User: The target is ribosome-binding factor A from Bartonella bacilliformis, and the binder is an antibody Fv.

Target sequence: MKHADLSQRQLRVGEQVRHALAHMLQRGILLDDALKDVVFSVSEVRMSPDLKIATCFVSFLNTVDDISRATLIKVLNKHSRFIRGEISSSLRQMKYMPELRFRLDNSFDNFSKIDALLRLPEVARDLHHHKPED

Starting design: VH: EVQLVQSGAEVKKPGSSVKVSCKASGGSFRKSAISWVRQAPGQGLEWMGAIFLKYKAENYAQKFQGRVTITADESTSTAYMELSSLRSEDTAVYYCARSVGGVSGLSYWGQGTLVTVSS VL: NFMLTQPHSVSESPGKTVTISCTRSSGSIGRLSVQWYQQRPGSAPTTVIYENSKRPSGVPDRFSGSIDSSSNSASLTISGLKTEDEADYYCQSVDLAEVAMIFGGGTKLTVL

Predicted complex (target, then binder):
């Protein structure tokens, strides 16, 4: 089996785990009181070569300070075994259910670019027009 | 206006404990994080830990794990830092510091509390 | 675990420009924001730069901050130096793994 084939399998399995996590989050499960008003998503899942570890990259959309994001990642990892159990039925075809490890998605680059764009007068005005009606 | 007022200077013997208070006024106490930062004479700033009231969480620097306890009382808007098993190298000015919601960094600082540990 | 390394001291004449570096030992400096604090003798620190390059209200625009990804460092630049700028300066960032704030060792700025 070539390196390219192993890389493609890692990508497919990672996407399966990401999709299972996204589905779990859509169900609105409260994992911890610390996460009650936090909006986050799993943007990417990278599998280890042996497919036993899933590194899940998290983006927080409504939390901007760095230490708070670090604290919330610690809270997610505290619940990694529960989350693993919650998504296990979606991943029954896997030989072993991977260990989940949560990391902050992205460098400063992605979040800072979005934040800078949101602060521009034209973009800020557009956001008001595109926000859900109350 | 946001203010952080700390308890007064203390002189302690090695092996004892110290508990420094930090009373916050102005702004929302619950929405902030309170950090404790110390500075030994002639030395730099050293972060000890923080309490995050919104998330009901505490984090401590590895160096201080097991010796530091940070707590808060919302009814009095007061944070506390207790450092145990004091040694002479714990002689320092101890600052509490507060972030403004959503902004990275420590925007407001208390006046500092000198803790002297001597035999 | 990472360190933020600053020069121990820098000096420059009034009216000139000084740059204080802050180099991160591991992991990308650009992943999380960098803050800069000024501390005058006998006083608590105050913020002069937050989130890499932003100034709090009341901090003059001769203070600026930047990030250089190629050298994995942050810089505080002070132009038009005044004697009142003589102070200790600290950079600060966050360690994600330890969930901790990390300060640089500090730089003593002398204005001669």
């Amino acid at each position: 089996m070539k390196h390219a084939d192993l890389s493609q399998r890692q990508l497919r399995v990672g996407e399966q785990v990401r999709h299972a996590l996204a589905h779990m989050l859509q169900r609105g499960i409260l994992l911890d009181d610390a996460l009650k008003d936090v909006v986050f998503s799993v943007s990417e899942v990278r599998m280890s070569p042996d497919l036993k570890i899933a590194t899940c990259f998290v983006s927080f959309l409504n939390t901007v300070d760095d230490i708070s994001r670090a604290t919330l990642i610690k809270v997610l990892n505290k619940h990694s075994r529960f989350i693993r159990g919650e998504i296990s039925s979606s991943l029954r075809q896997m030989k072993y259910m991977p260990e989940l490890r949560f990391r902050l998605d992205n460098s400063f680059d992605n979040f800072s670019k979005i934040d800078a764009l949101l602060r521009l007068p034209e973009v800020a005005r557009d956001l008001h027009h595109h926000k859900p009606e109350d | 206006e946001v203010q952080l007022v700390q308890s007064g200077a203390e002189v302690k013997k090695p092996g004892s404990s110290v508990k420094v208070s930090c009373k916050a006024s102005g702004g929302s106490f619950r929405k902030s994080a309170i950090s404790w930062v110390r500075q030994a004479p002639g030395q730099g700033l050293e972060w000890m830990g923080a309490i995050f009231l919104k998330y009901k969480a505490e984090n401590y620097a590895q160096k201080f794990q097991g010796r530091v306890t940070i707590t808060a009382d919302e009814s009095t808007s007061t944070a506390y830092m207790e450092l145990s098993s004091l040694r002479s190298e714990d002689t320092a000015v101890y600052y509490c510091a507060r972030s403004v919601g959503g902004v990275s960094g420590l925007s407001y600082w208390g006046q500092g509390t000198l803790v002297t540990v001597s035999s | 675990n990472f360190m933020l390394t600053q020069p121990h001291s820098v000096s420059e004449s009034p009216g000139k420009t000084v740059t204080i570096s802050c180099t991160r030992s591991s992991g990308s400096i650009g992943r999380l924001s960098v803050q800069w604090y000024q501390q005058r003798p006998g006083s608590a620190p105050t913020t002069v730069i937050y989130e890499n390059s932003k100034r709090p209200s009341g901090v003059p625009d001769r203070f600026s901050g930047s990030i250089d990804s190629s050298s994995n460092s942050a810089s505080l630049t002070i132009s038009g130096l005044k004697t009142e700028d003589e102070a200790d300066y600290y950079c600060q960032s966050v360690d994600l793994a330890e969930v901790a704030m990390i300060f640089g060792g500090g730089t003593k700025l002398t204005v001669l």

How does this design sit on the target?

Reply: It has no reliably predicted placement. All structures and binding effects here are computed, so they are presumably sensible estimates, but none is measured.

Numbering is sequential along each chain. H: and L: mark the binder's heavy and light chains, and target residues have no prefix. Each round is compared with the baseline, the best design so far.

User: Do the replacements H:Y55T and H:S104N undermine the baseline?

Reply: Probably, by the prediction, so neither is kept. CDR-H2 loses an aromatic ring and CDR-H3 trades a hydroxyl for an amide. Neither design has a dependable placement, so contacts cannot explain the result.

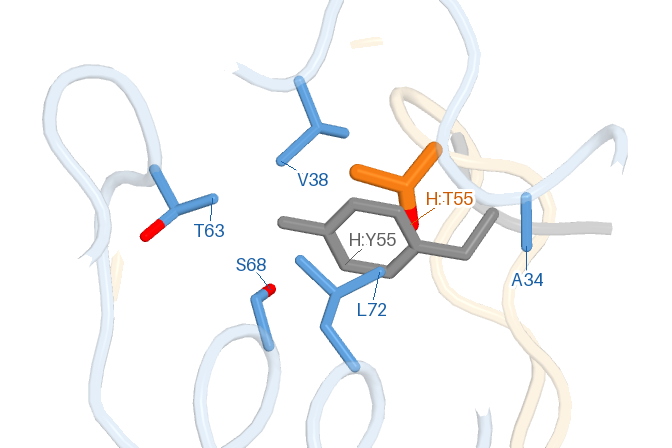
H:Y55T with target A34, V38 and L72, showing the old side chain in gray, the new in orange and target residues in blue. Each close-up shows one of several predicted models, with close polar atoms joined by dashes; the text goes by what most predictions agree on, which may be fewer bonds.

User: Does H:F52Y with L:N52I enhance affinity?

Reply: No, predicted affinity is comparable, and the baseline stays. Adding a hydroxyl in CDR-H2 and making a CDR-L2 position hydrophobic leaves the placement unresolved.

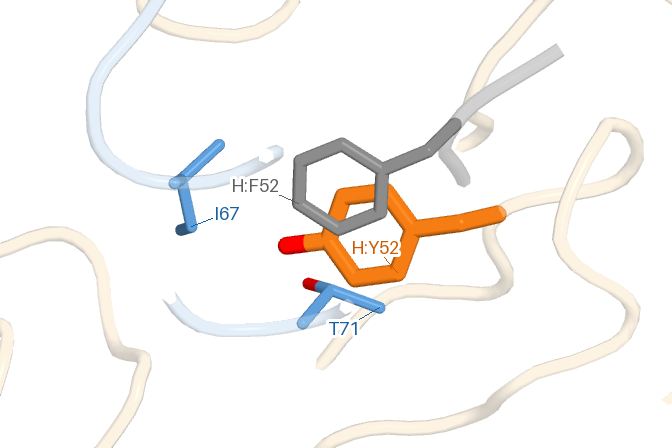
H:F52Y with target I67 and T71.

User: I need a binder at least as good as the baseline. Does L:R31H with L:L32H clear that bar?

Reply: Yes, it is predicted to match the baseline, though it does not displace it. Histidines replace a positive and a hydrophobic side chain in CDR-L1, still with no trustworthy interface to interpret.

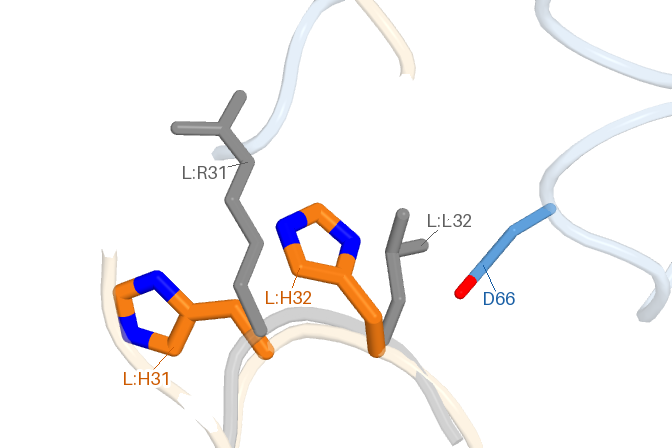
L:R31H and L:L32H with target D66, the old binder overlaid on the new pose.

User: Does L:L32R undermine the baseline?

Reply: Yes, predicted binding is probably worse, so it is dropped. It adds positive charge to CDR-L1, but the placement remains uncertain and the cause is unclear.

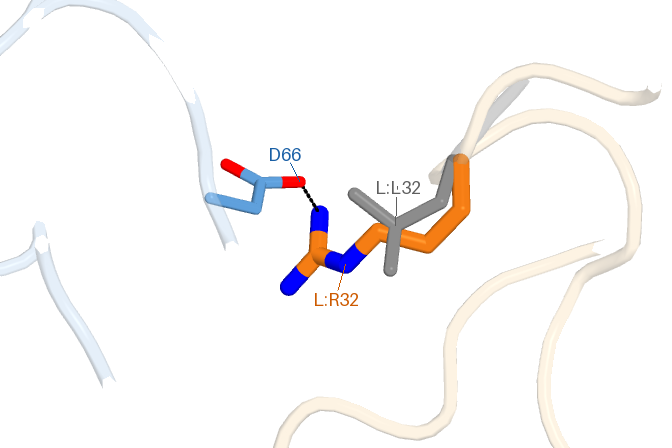
L:L32R with target D66, the old binder overlaid on the new pose.

User: Does L:V99A show enhanced affinity?

Reply: Yes, predicted affinity is greatly enhanced, and this becomes the baseline. The antibody now has a defined placement, with L:A99 in CDR-L3 resting against A70 on a target helix. Valine branches close to the backbone, so it plausibly obstructs an approach that alanine's lone methyl permits.

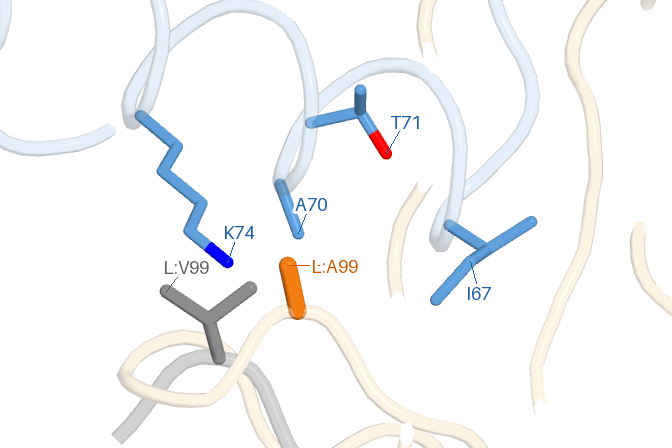
L:V99A with target I67, A70, T71 and K74.

User: Is H:V103L with L:A99V at least as good as this baseline?

Reply: No, it is predicted to fall far short, and is discarded. In the baseline, H:V103 in CDR-H3 grazes D65 and L:A99 meets A70; the variant has no reliable placement. Restoring L:V99 is the likely cause, given the previous round, and the longer H:L103 does not rescue it.

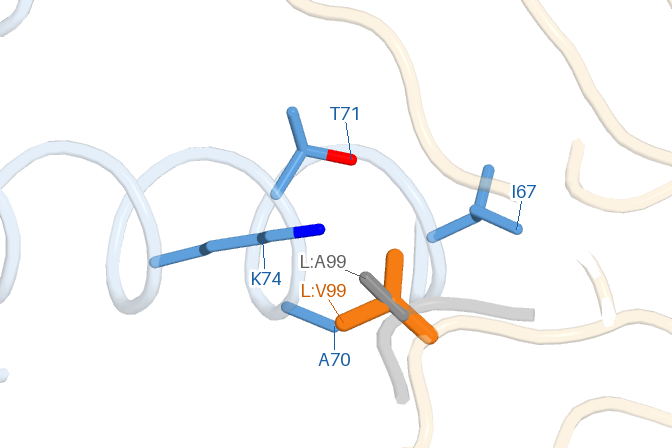
L:A99V with target I67, A70, T71 and K74.

User: Does H:A57R undermine what the baseline does well?

Reply: No, it keeps pace in the prediction, but is not adopted. H:A57 in CDR-H2 only brushes T71. Arginine forms a salt bridge with D32 and lies against V75, but also approaches the positive K78. The antibody shifts, gaining contacts with the target's tail, P132 to D134, and losing the hydrogen bond from H:N59 to K74. These gains and costs may cancel.

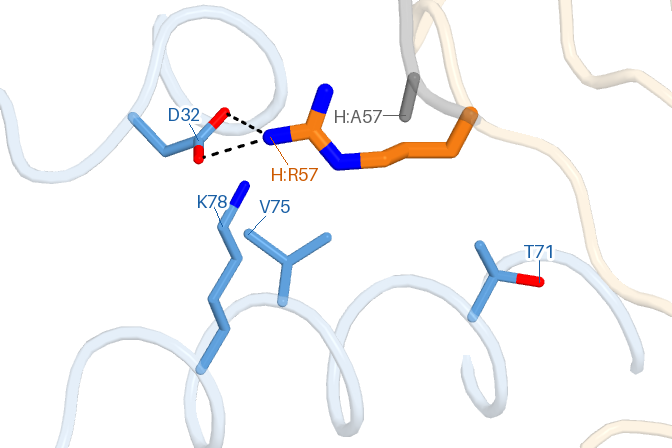
H:A57R with target D32, T71, V75 and K78.

User: Do H:V103L, L:L32V, L:V94F and L:A99V together enhance affinity?

Reply: No, predicted affinity is sharply diminished, and the baseline stands. It has L:L32 against D66, L:V94 in CDR-L3 against D66 and I67, and L:A99 against A70, whereas the variant cannot be placed with confidence. H:V103L with L:A99V already has that effect, so little can be concluded about the other two replacements.

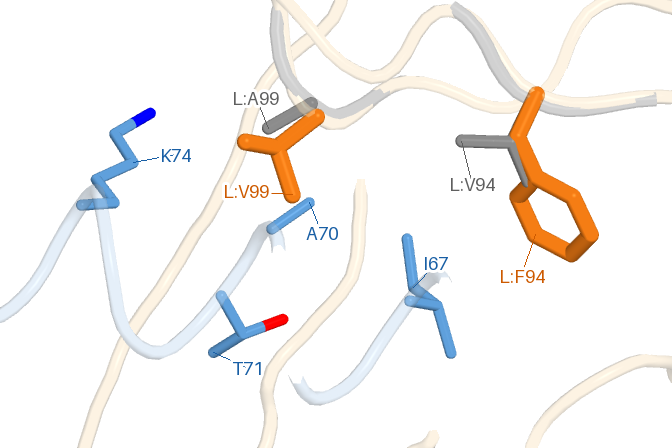
L:A99V and L:V94F with target I67, A70, T71 and K74, the old binder overlaid on the new pose.

User: Does H:S104N with L:R31K meet the baseline's standard?

Reply: Yes, it is predicted to surpass it, and both carry forward. H:S104 hydrogen-bonds to the side chain and backbone of D66. Asparagine keeps the backbone bond and fits against D65 and D66. L:K31 stays positive and skims N106 and F108, where arginine skims L104 and N106. Elsewhere, framework residue H:W47 gains contact with I67, and H:N59 settles against T71.

Closer packing may explain the gain, but neither replacement is tested alone. H:S104N also appears in the probably worse first round, with a different partner and baseline.

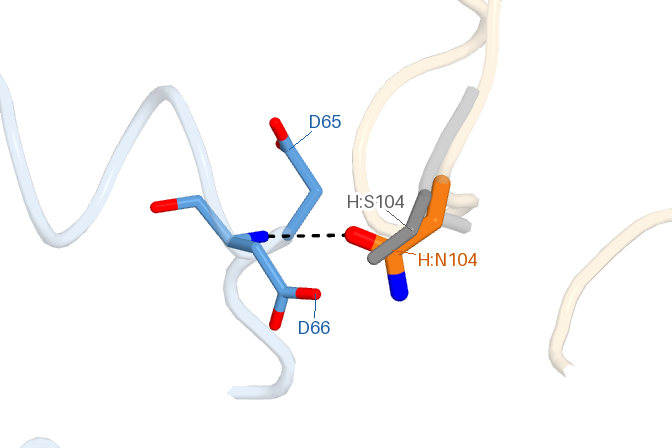
H:S104N with target D65 and D66.

User: Do H:S28N, H:K56R, H:V100A and L:S33Y undermine the baseline?

Reply: No, they build slightly on its predicted binding, and all are kept. H:R56 in CDR-H2 forms a salt bridge with D33, where lysine has no lasting contact, perhaps because arginine's broad charged group pairs well with a carboxylate. L:S33Y in CDR-L1 gives up a side-chain hydrogen bond to D66 but retains the one from its own backbone. H:28 in CDR-H1 and H:100 in CDR-H3 make no persistent contact before or after. The salt bridge is a plausible contributor, though not isolated.

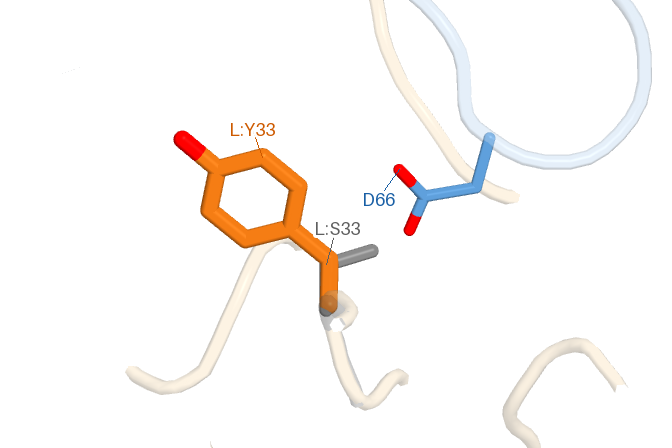
L:S33Y with target D66, the old binder overlaid on the new pose.

User: Is affinity enhanced by H:K31N, L:L32V, L:V94F and L:A97I?

Reply: No, modelled affinity is greatly diminished, and none is kept. L:V32 has a looser contact with D66 than leucine does, while L:F94 meets D66 and I67 as valine does. L:I97 in CDR-L3 newly grazes K74, R103 and F108, and H:31 in CDR-H1 has no stable contact either way.

The antibody shifts and picks up D134, while H:W47 loses I67 and H:Y55 loses both V38 and a hydrogen bond to T63. Extra bulk in CDR-L3 may force that shift, but no single replacement can be blamed.

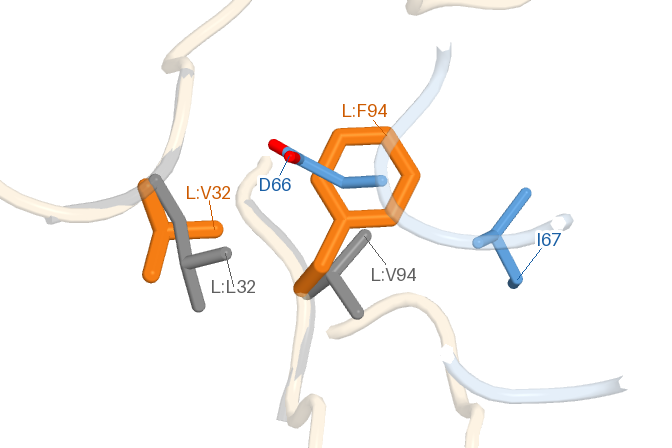
L:V94F and L:L32V with target D66 and I67, the old binder overlaid on the new pose.

User: Does H:G101E at least match the baseline?

Reply: Yes, it is predicted to edge past it, and becomes the baseline. Neither glycine nor glutamate at this CDR-H3 position touches the target consistently, so contacts do not explain the slight gain.

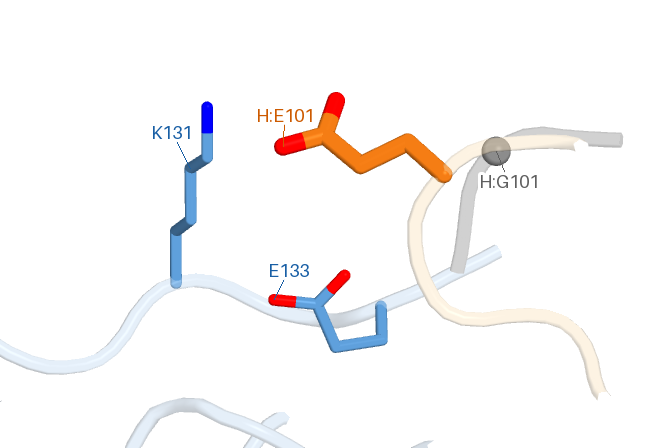
H:G101E with target K131 and E133.

User: Do H:N59H and H:E101Y undermine what already works?

Reply: Yes, predicted binding is far worse, and both are rejected. H:N59 in CDR-H2 nestles against T71 and hydrogen-bonds to T71 and K74; histidine merely leans on K74. H:Y101 gains a faint touch on T63. New hydrogen bonds form to the backbone of D33 and A34, but H:W47 loses I67, H:Y55 loses its bond to T63, and L:L96 loses A70. Losing the amide's bonds probably matters, although the mildly favorable H:E101 goes too.

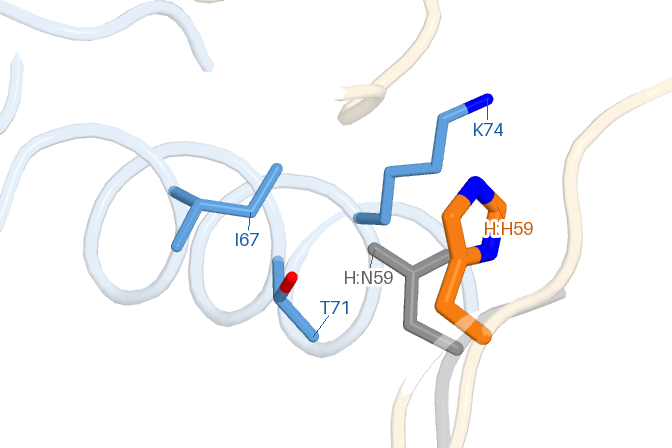
H:N59H with target I67, T71 and K74.

User: Does H:A57L with L:L32A show enhanced affinity?

Reply: Yes, predicted affinity is slightly enhanced, and both are kept. H:A57 just reaches A34 in the baseline, whereas leucine fits against A34, T71 and V75, a surface suited to a nonpolar side chain. L:L32A reduces the contact with D66 to a light touch, and L:L96 exchanges A70 for D66. Better filling at H:57 may outweigh the lost packing, but the effects are not separated.

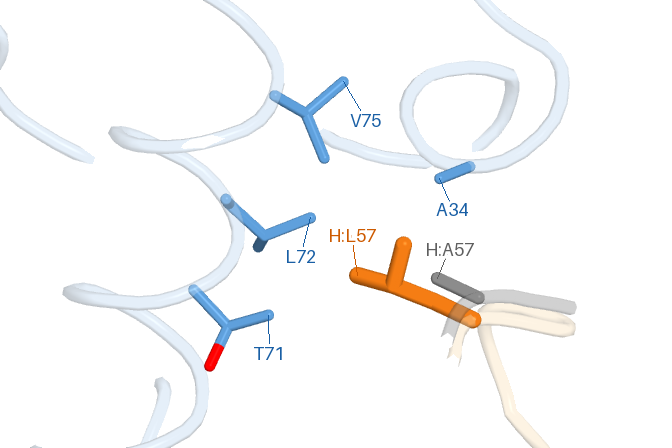
H:A57L with target A34, T71, L72 and V75.

User: Which design is best overall, and what does this target want?

Reply: The best carries H:S28N, H:K56R, H:A57L, H:V100A, H:G101E, H:S104N, L:R31K, L:L32A, L:S33Y and L:V99A. It is predicted to bind far better than the start, with a confidently modelled interface.

Its sequence: VH: EVQLVQSGAEVKKPGSSVKVSCKASGGNFRKSAISWVRQAPGQGLEWMGAIFLKYRLENYAQKFQGRVTITADESTSTAYMELSSLRSEDTAVYYCARSAEGVNGLSYWGQGTLVTVSS VL: NFMLTQPHSVSESPGKTVTISCTRSSGSIGKAYVQWYQQRPGSAPTTVIYENSKRPSGVPDRFSGSIDSSSNSASLTISGLKTEDEADYYCQSVDLAEAAMIFGGGTKLTVL

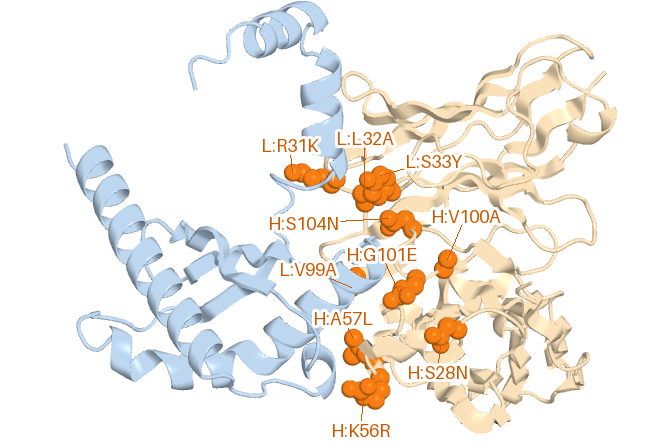
The whole final complex, with the target pale blue, the binder pale orange and side chains that differ from the start as orange spheres.

The predictions favor a close, largely hydrophobic fit along the target's helical stretch from D66 to V75. The clearest preference is a small alanine at L:99, facing A70 and K74. Aromatic H:W47 and H:F52 join aliphatic L:V94 and L:M101 around I67, and L:L96 meets D66 and L104. The ring of H:Y55 covers A34, V38 and L72, with H:L57 reaching T71 and V75.

They also favor polar partners around that core: asparagine at H:59 for T71 and K74, asparagine at H:104 for the backbone of D66, and arginine at H:56 for D33. The backbones of L:K31 and L:Y33 bond to N106 and D66 respectively. These preferences rest on contacts and combined replacements, so they are less certain.

The predictions argue against valine at L:99 and, more tentatively, against added bulk at L:94 and L:97 or histidine at H:59.